Substitutions in a minibinder against an alphaproteobacterial phosphatase-like domain

The binder covered a mostly helical surface of the target, where nonpolar side chains lay alongside polar and basic ones. The target was a beta-lactamase hydrolase-like protein phosphatase-like domain-containing protein from Alphaproteobacteria. All structures and binding outcomes here were computed, with no experimental measurements behind them.

Target sequence: MADIRKVTESFAVAPQIDVDDFASIQEDGFKFIINNRPDEETFGQMPGATANAKATEFGMGYKAVPISGPGDFMKSMKALNDAIAESEGPVLAYCRSGTRSISLWSLAQVKIGAETPESAIEKAKMAGYDLSHLEPTLNQLAGSK

Starting 93-residue minibinder: QVEIYQVKTKDKKKYDKLFKAILKILAEKESAEKKVKKIEKEAKKLGLTMKLIEEDPAEELSEVLGSSPIIILPLPDDEDDSLYLNIFRPKNQ

The two are predicted to dock like this:
Amino acid sequence: MADIRKVTESFAVAPQIDVDDFASIQEDGFKFIINNRPDEETFGQMPGATANAKATEFGMGYKAVPISGPGDFMKSMKALNDAIAESEGPVLAYCRSGTRSISLWSLAQVKIGAETPESAIEKAKMAGYDLSHLEPTLNQLAGSK
Amino acid sequence: QVEIYQVKTKDKKKYDKLFKAILKILAEKESAEKKVKKIEKEAKKLGLTMKLIEEDPAEELSEVLGSSPIIILPLPDDEDDSLYLNIFRPKNQ
């Protein structure tokens, strides 16, 4: 079973998921999966193509939005926000530990004013992730919208 | 155009000291260019190397930063014992 960490009513993150997790993810009501993990980071990692096929099998949308370097966070905010806005239900994003996924969520949502830096950090904390180190970045993005 | 500088270290104490120094430098009334030079100087004092890792001509990155000065994106790595600090500098600043 996936280790799903809810962030909001519409968004959750998880560590790397596997082929056996998709049925329970669908049963939990998720409608869209974002894969933030580049292929082949770890030997034996489920490939993105396999995740896409499994999501489709269970009637969920899928998008690969790989984060492999710092520039990818800035380039990927729109893709994350679009998935949340366009999905007909909750979105699940995953990477290796969930940290890249929830970090991207915080940056993307703050950039558009859907979260404040404080609310993003608090919601991440409730989901089990300490994003306090991102506060200066979140403050800069909040001021740039 | 945006330049991305990175400092990588496994030393948590040096990471924390540099991060605090960066926050002080960002609060100064200086150009982005002078701030980057000061950040590099602080890294060297700690025995750390700051490297230019990417010049991104993509308009998406410029659009996010606009005319903003330096954005620091610390990337904690729960699965790796390396710590990263990334400094984004718009070239027109």

Initially, the binder's third strand ran across target Phe73, Leu107, His133 and Thr137. Its other strands gathered around target Pro70, its first helix met Pro136, and its third helix met Met74, Lys75 and Met77.

The predicted effect of I53L on binding, relative to the starting design, was essentially nil. Leucine in the second strand covered target Pro70 as isoleucine had. Binder Glu54 and Asp56 lost their salt bridges to target Lys75 while binder Ala58 gained contact with it, suggesting that those charge pairs were replaceable. The substitution was not retained.

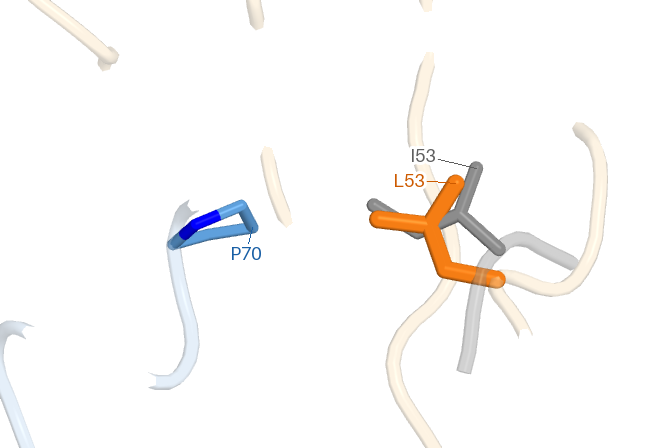
I53L beside target Pro70, with the old side chain gray, the new one orange and target residues blue. The close-ups each come from a single predicted structure, whose polar contacts are dashed; the text goes by what most predictions agree on, which may be fewer bonds.

The binder with I4P + E79L was predicted to underperform the starting design by a wide margin. Binder Ile4 had touched target Pro70, and loop residue Glu79 had paired with target Arg96, but the variant could not be placed reliably. Proline may have disrupted the first strand and leucine removed a charge, though their effects were not separated.

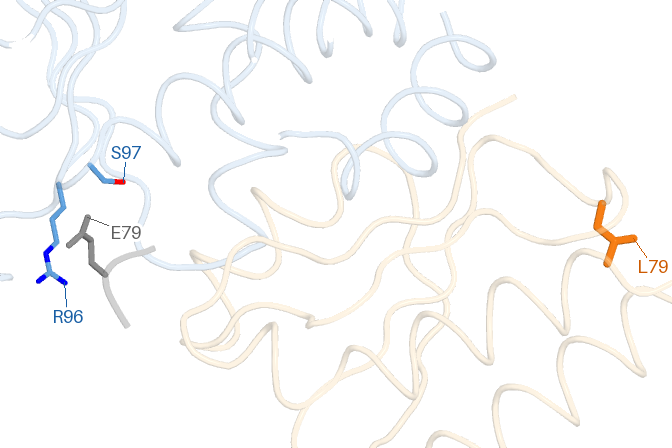
E79L, laid onto the earlier pose, near target Arg96 and Ser97.

Modelling indicated that E54S + P74D weakened the interface. Binder Ser54 lost the salt bridge to target Lys75, and the pose shifted, moving third-strand position 74 from target His133 to Pro70 and Phe73. A carboxylate probably suited these nonpolar neighbours poorly. Binder Ile70 also lost its backbone hydrogen bond to target Gln140.

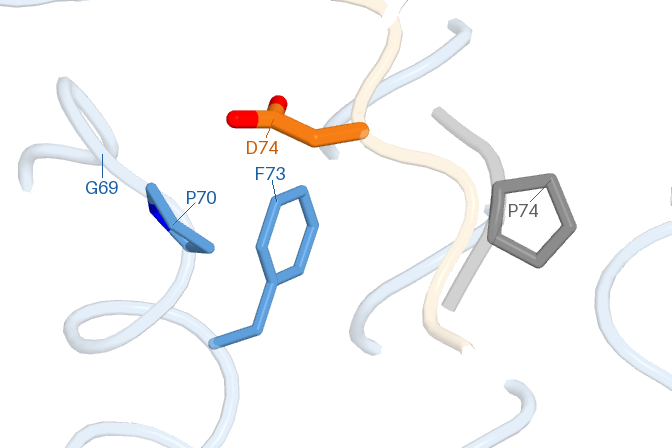
P74D near target Gly69, Pro70 and Phe73, with the old binder laid onto the new pose.

The computed effect of V64W + N86V was to reduce binding. In the third helix, tryptophan extended valine's contact with target Met77 to Met74 and Lys111, while fourth-strand position 86 stayed against target Pro70. Binder Ile4 and Phe88 lost contact with that proline, however, so gains in one place may have disturbed the fit in another.

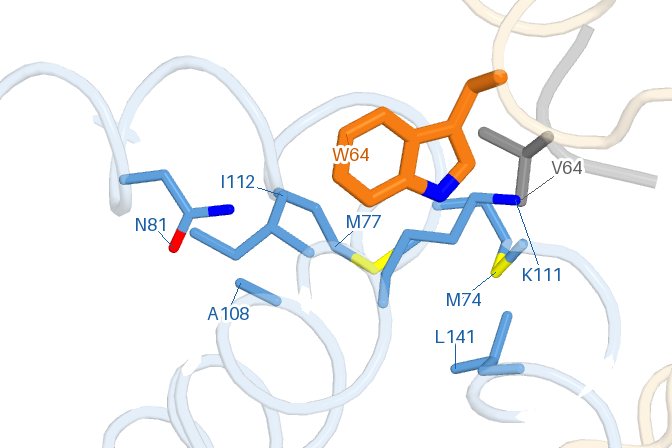
V64W among target residues including Met74, Met77 and Lys111.

The binder with F88L roughly matched the starting design in predicted binding and was not retained. The fourth-strand ring had covered target Pro70, Gly71 and Met74, whereas leucine only grazed Met74. New contacts from binder Pro74 and Leu75 to target Leu134 may have compensated.

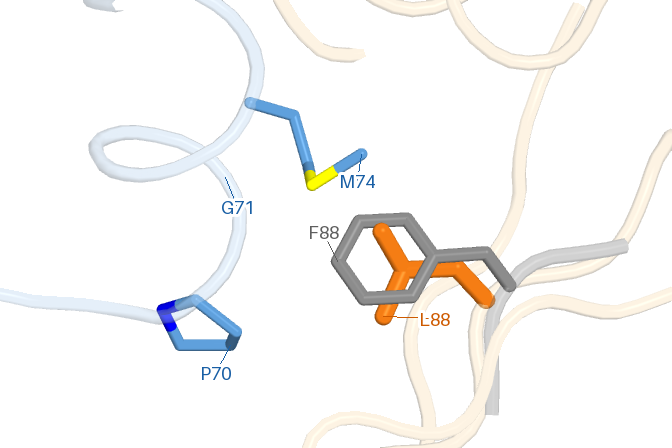
F88L beside target Pro70, Gly71 and Met74.

According to the model, D78I + F88M weakened the interface. Binder loop residue Asp78 had lightly touched target Ser97 and Thr99, where isoleucine found no stable partner. Binder Met88 kept target Pro70 and Met74 but lost Gly71. Since leucine had been tolerated at position 88, losing the polar loop residue was a plausible but unproven cause.

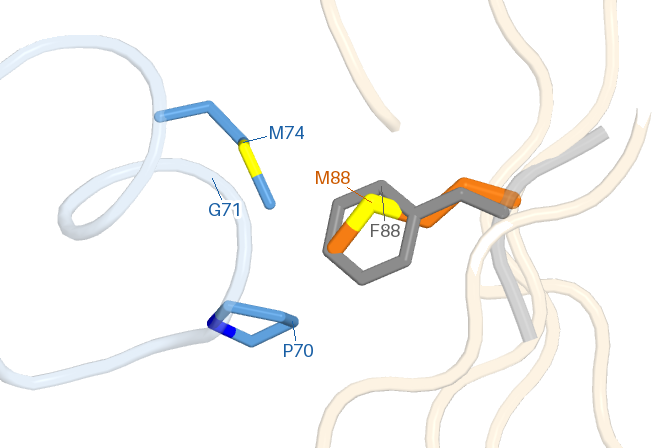
F88M beside target Pro70, Gly71 and Met74.

The predicted effect of L65M + I72V was to improve binding over the starting design. Binder Met65, in the third helix, brushed target Ser144, whereas leucine had made no lasting contact. The third-strand backbone at position 72 kept its hydrogen bond to target Thr137 and also bonded to Gln140, perhaps because the strand settled more closely. Either substitution could have been responsible, and both were carried forward in the best design so far.

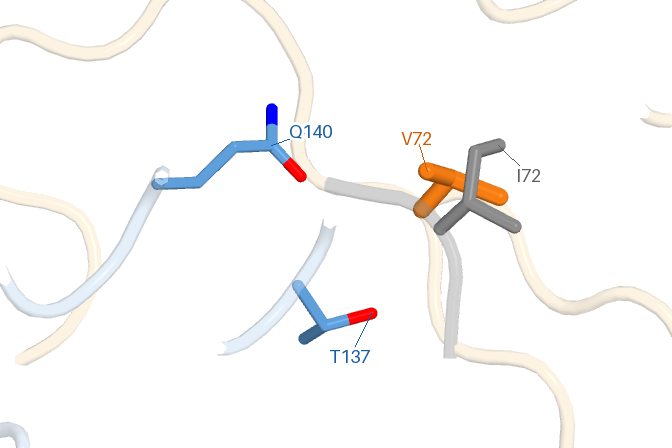
I72V beside target Thr137 and Gln140.

The binder with P74L was predicted to fall far short of the best design so far. Binder Pro74 had rested against target His133 and Leu134, and leucine kept only His133. Other contacts changed in both directions and did not explain so large a loss. Proline may have fixed a backbone shape suited to this surface, which would also fit the earlier aspartate result.

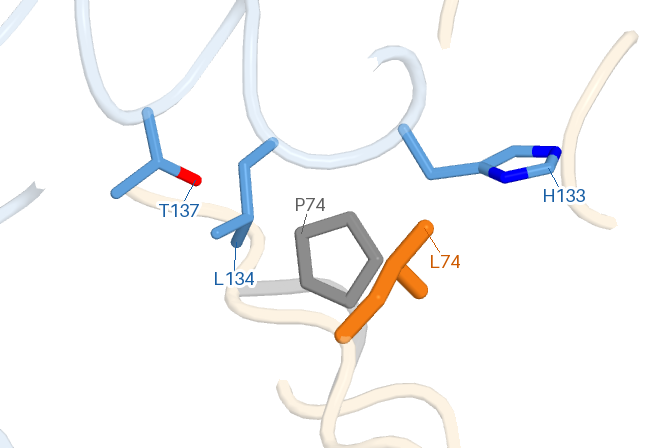
P74L beside target His133, Leu134 and Thr137.

In the model, E79W + F88S greatly weakened the interface. Binder Glu79 had formed salt bridges with target Arg37 and Arg96, despite lying near the like-charged Glu41. Tryptophan instead lay against target Gly69, Phe73 and Arg100. Binder Ser88 no longer held the patch of target Pro70, Gly71 and Met74. Lost charge pairing and lost nonpolar cover could both have contributed.

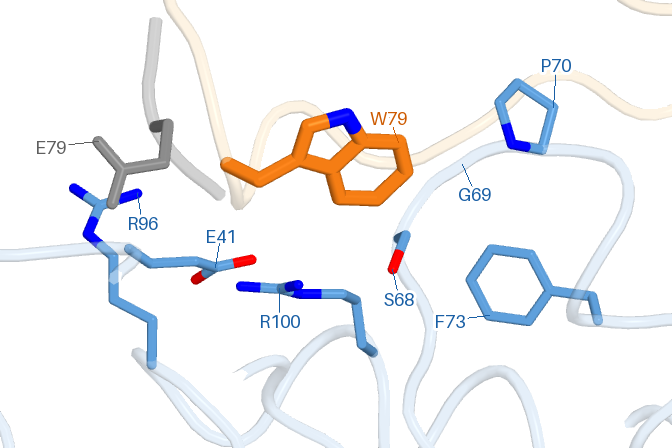
E79W among target residues including Gly69, Phe73, Arg96 and Arg100.

The expected effect of F19N was to reduce binding relative to the best design so far. Phe19, in the binder's first helix, had lain against target Pro136, and asparagine made no consistent contact. Aromatic rings stack well on proline, an interaction that a small amide probably could not replace.

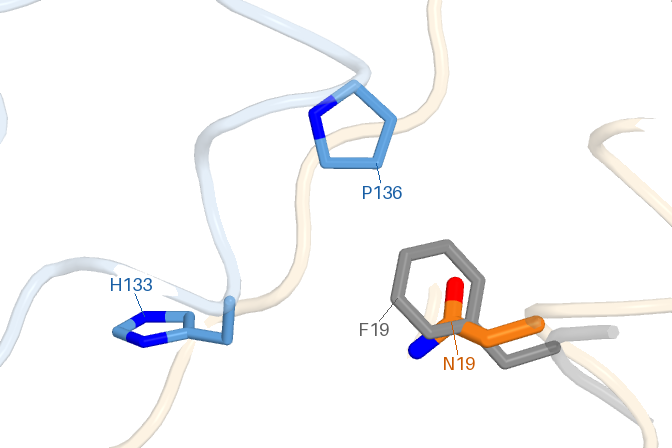
F19N near target His133 and Pro136.

The binder with A58S was predicted to outbind the best design so far and replaced it. Alanine in this loop had no regular target partner, whereas serine just reached target Lys75, which lost contact with binder Leu61. A hydroxyl may have suited the lysine's polar surroundings, but so faint a contact left the gain largely unexplained.

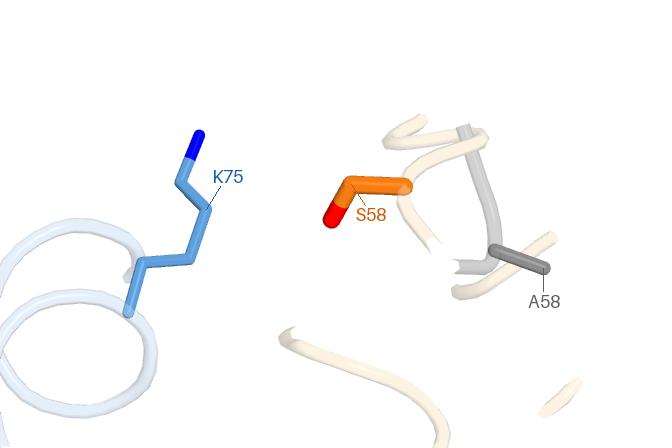
A58S near target Lys75.

Modelling suggested that L73I weakened the interface. Binder Leu73, in the third strand, had nestled among target Phe73, Met74 and Leu107, but isoleucine reached only Met74. The side chains are equal in size, so branching nearer the backbone probably spoiled the fit.

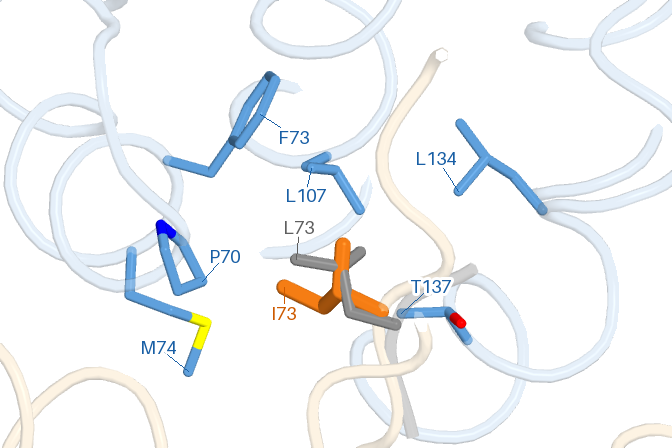
L73I among target residues including Phe73, Met74 and Leu107.

The computed effect of I53V + D78E was a reduction in binding. The shorter binder Val53 lost its hold on target Pro70. Binder Glu78 kept aspartate's salt bridge to target Arg100, lay against that residue and added a hydrogen bond to Ser97. Lost nonpolar contact may have outweighed these polar gains, although neither substitution was tested alone.

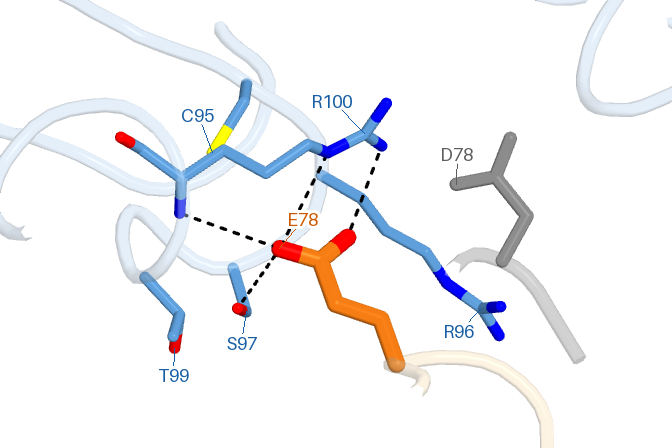
D78E near target Arg96, Ser97 and Arg100, with the old binder laid onto the new pose.

The binder with P76I surpassed the best design so far in predicted binding, and the substitution was carried forward. Proline in the third strand had only skimmed target Thr99 and His133, whereas isoleucine sat against His133. In the adjoining loop, binder Asp78 gained a hydrogen bond to target Thr99 and binder Glu79 settled against target Arg96. Both a larger nonpolar surface and a freer backbone may have helped.

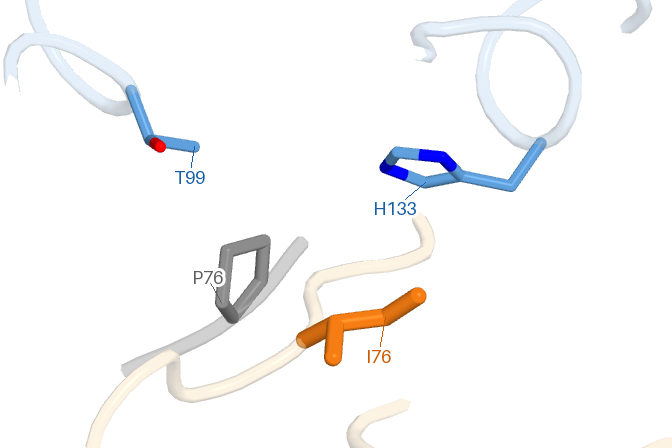
P76I beside target Thr99 and His133.

The model indicated that D56S left the strength of the interface about the same, and it was not retained. Binder Asp56, in the second strand, had formed a salt bridge with target Lys75, which serine scarcely reached. Binder Ser58 and Leu61 closed against the lysine, possibly making up the difference.

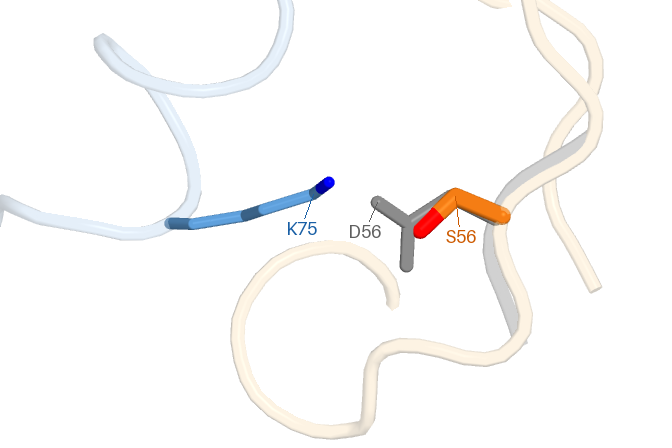
D56S near target Lys75.

The predicted effect of D56E + N86W was to reduce binding relative to the best design so far. Binder Glu56 kept the charge but lost the salt bridge to target Lys75, and binder Glu54 lost its bridge too. Binder Trp86 met target Pro70 as asparagine had, yet binder Leu73 and Leu75 left that proline while Ile4 joined it. The bulky ring may have crowded the site, though its effect was not isolated.

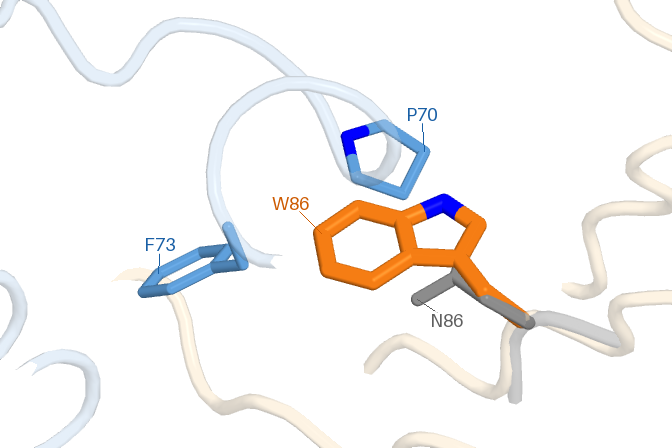
N86W beside target Pro70 and Phe73.

The best design overall carried A58S + L65M + I72V + P76I. It was predicted to bind far better than the starting design, and its interface was modelled with confidence.

Final sequence: QVEIYQVKTKDKKKYDKLFKAILKILAEKESAEKKVKKIEKEAKKLGLTMKLIEEDPSEELSEVMGSSPIIVLPLIDDEDDSLYLNIFRPKNQ

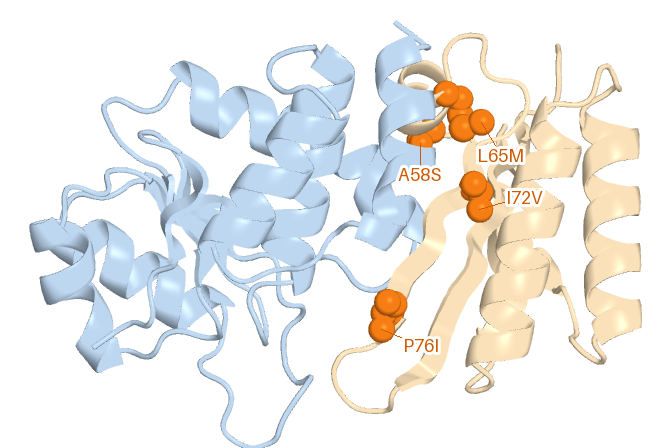
The final complex, with the target pale blue, the binder pale orange and side chains that differ from the start as orange spheres.

Overall, the predictions favored an interface built on the binder's third strand, with backbone hydrogen bonds from Val72 to target Thr137 and Gln140, leucine at position 73 against target Phe73 and Leu107, and proline at 74 and isoleucine at 76 against target His133. They also favored phenylalanine at binder position 19 over target Pro136, serine at 58, and Met65 together with Val72. Less directly, they supported nonpolar side chains of at least leucine's size at binder positions 53 and 88, near target Pro70, and acidic residues at 78 and 79, near the target's arginines. Salt bridges to target Lys75 appeared replaceable. The predictions argued against replacing binder Phe19, Leu73 or Pro74 and, from paired substitutions only, against proline at position 4 or tryptophan at 64, 79 or 86.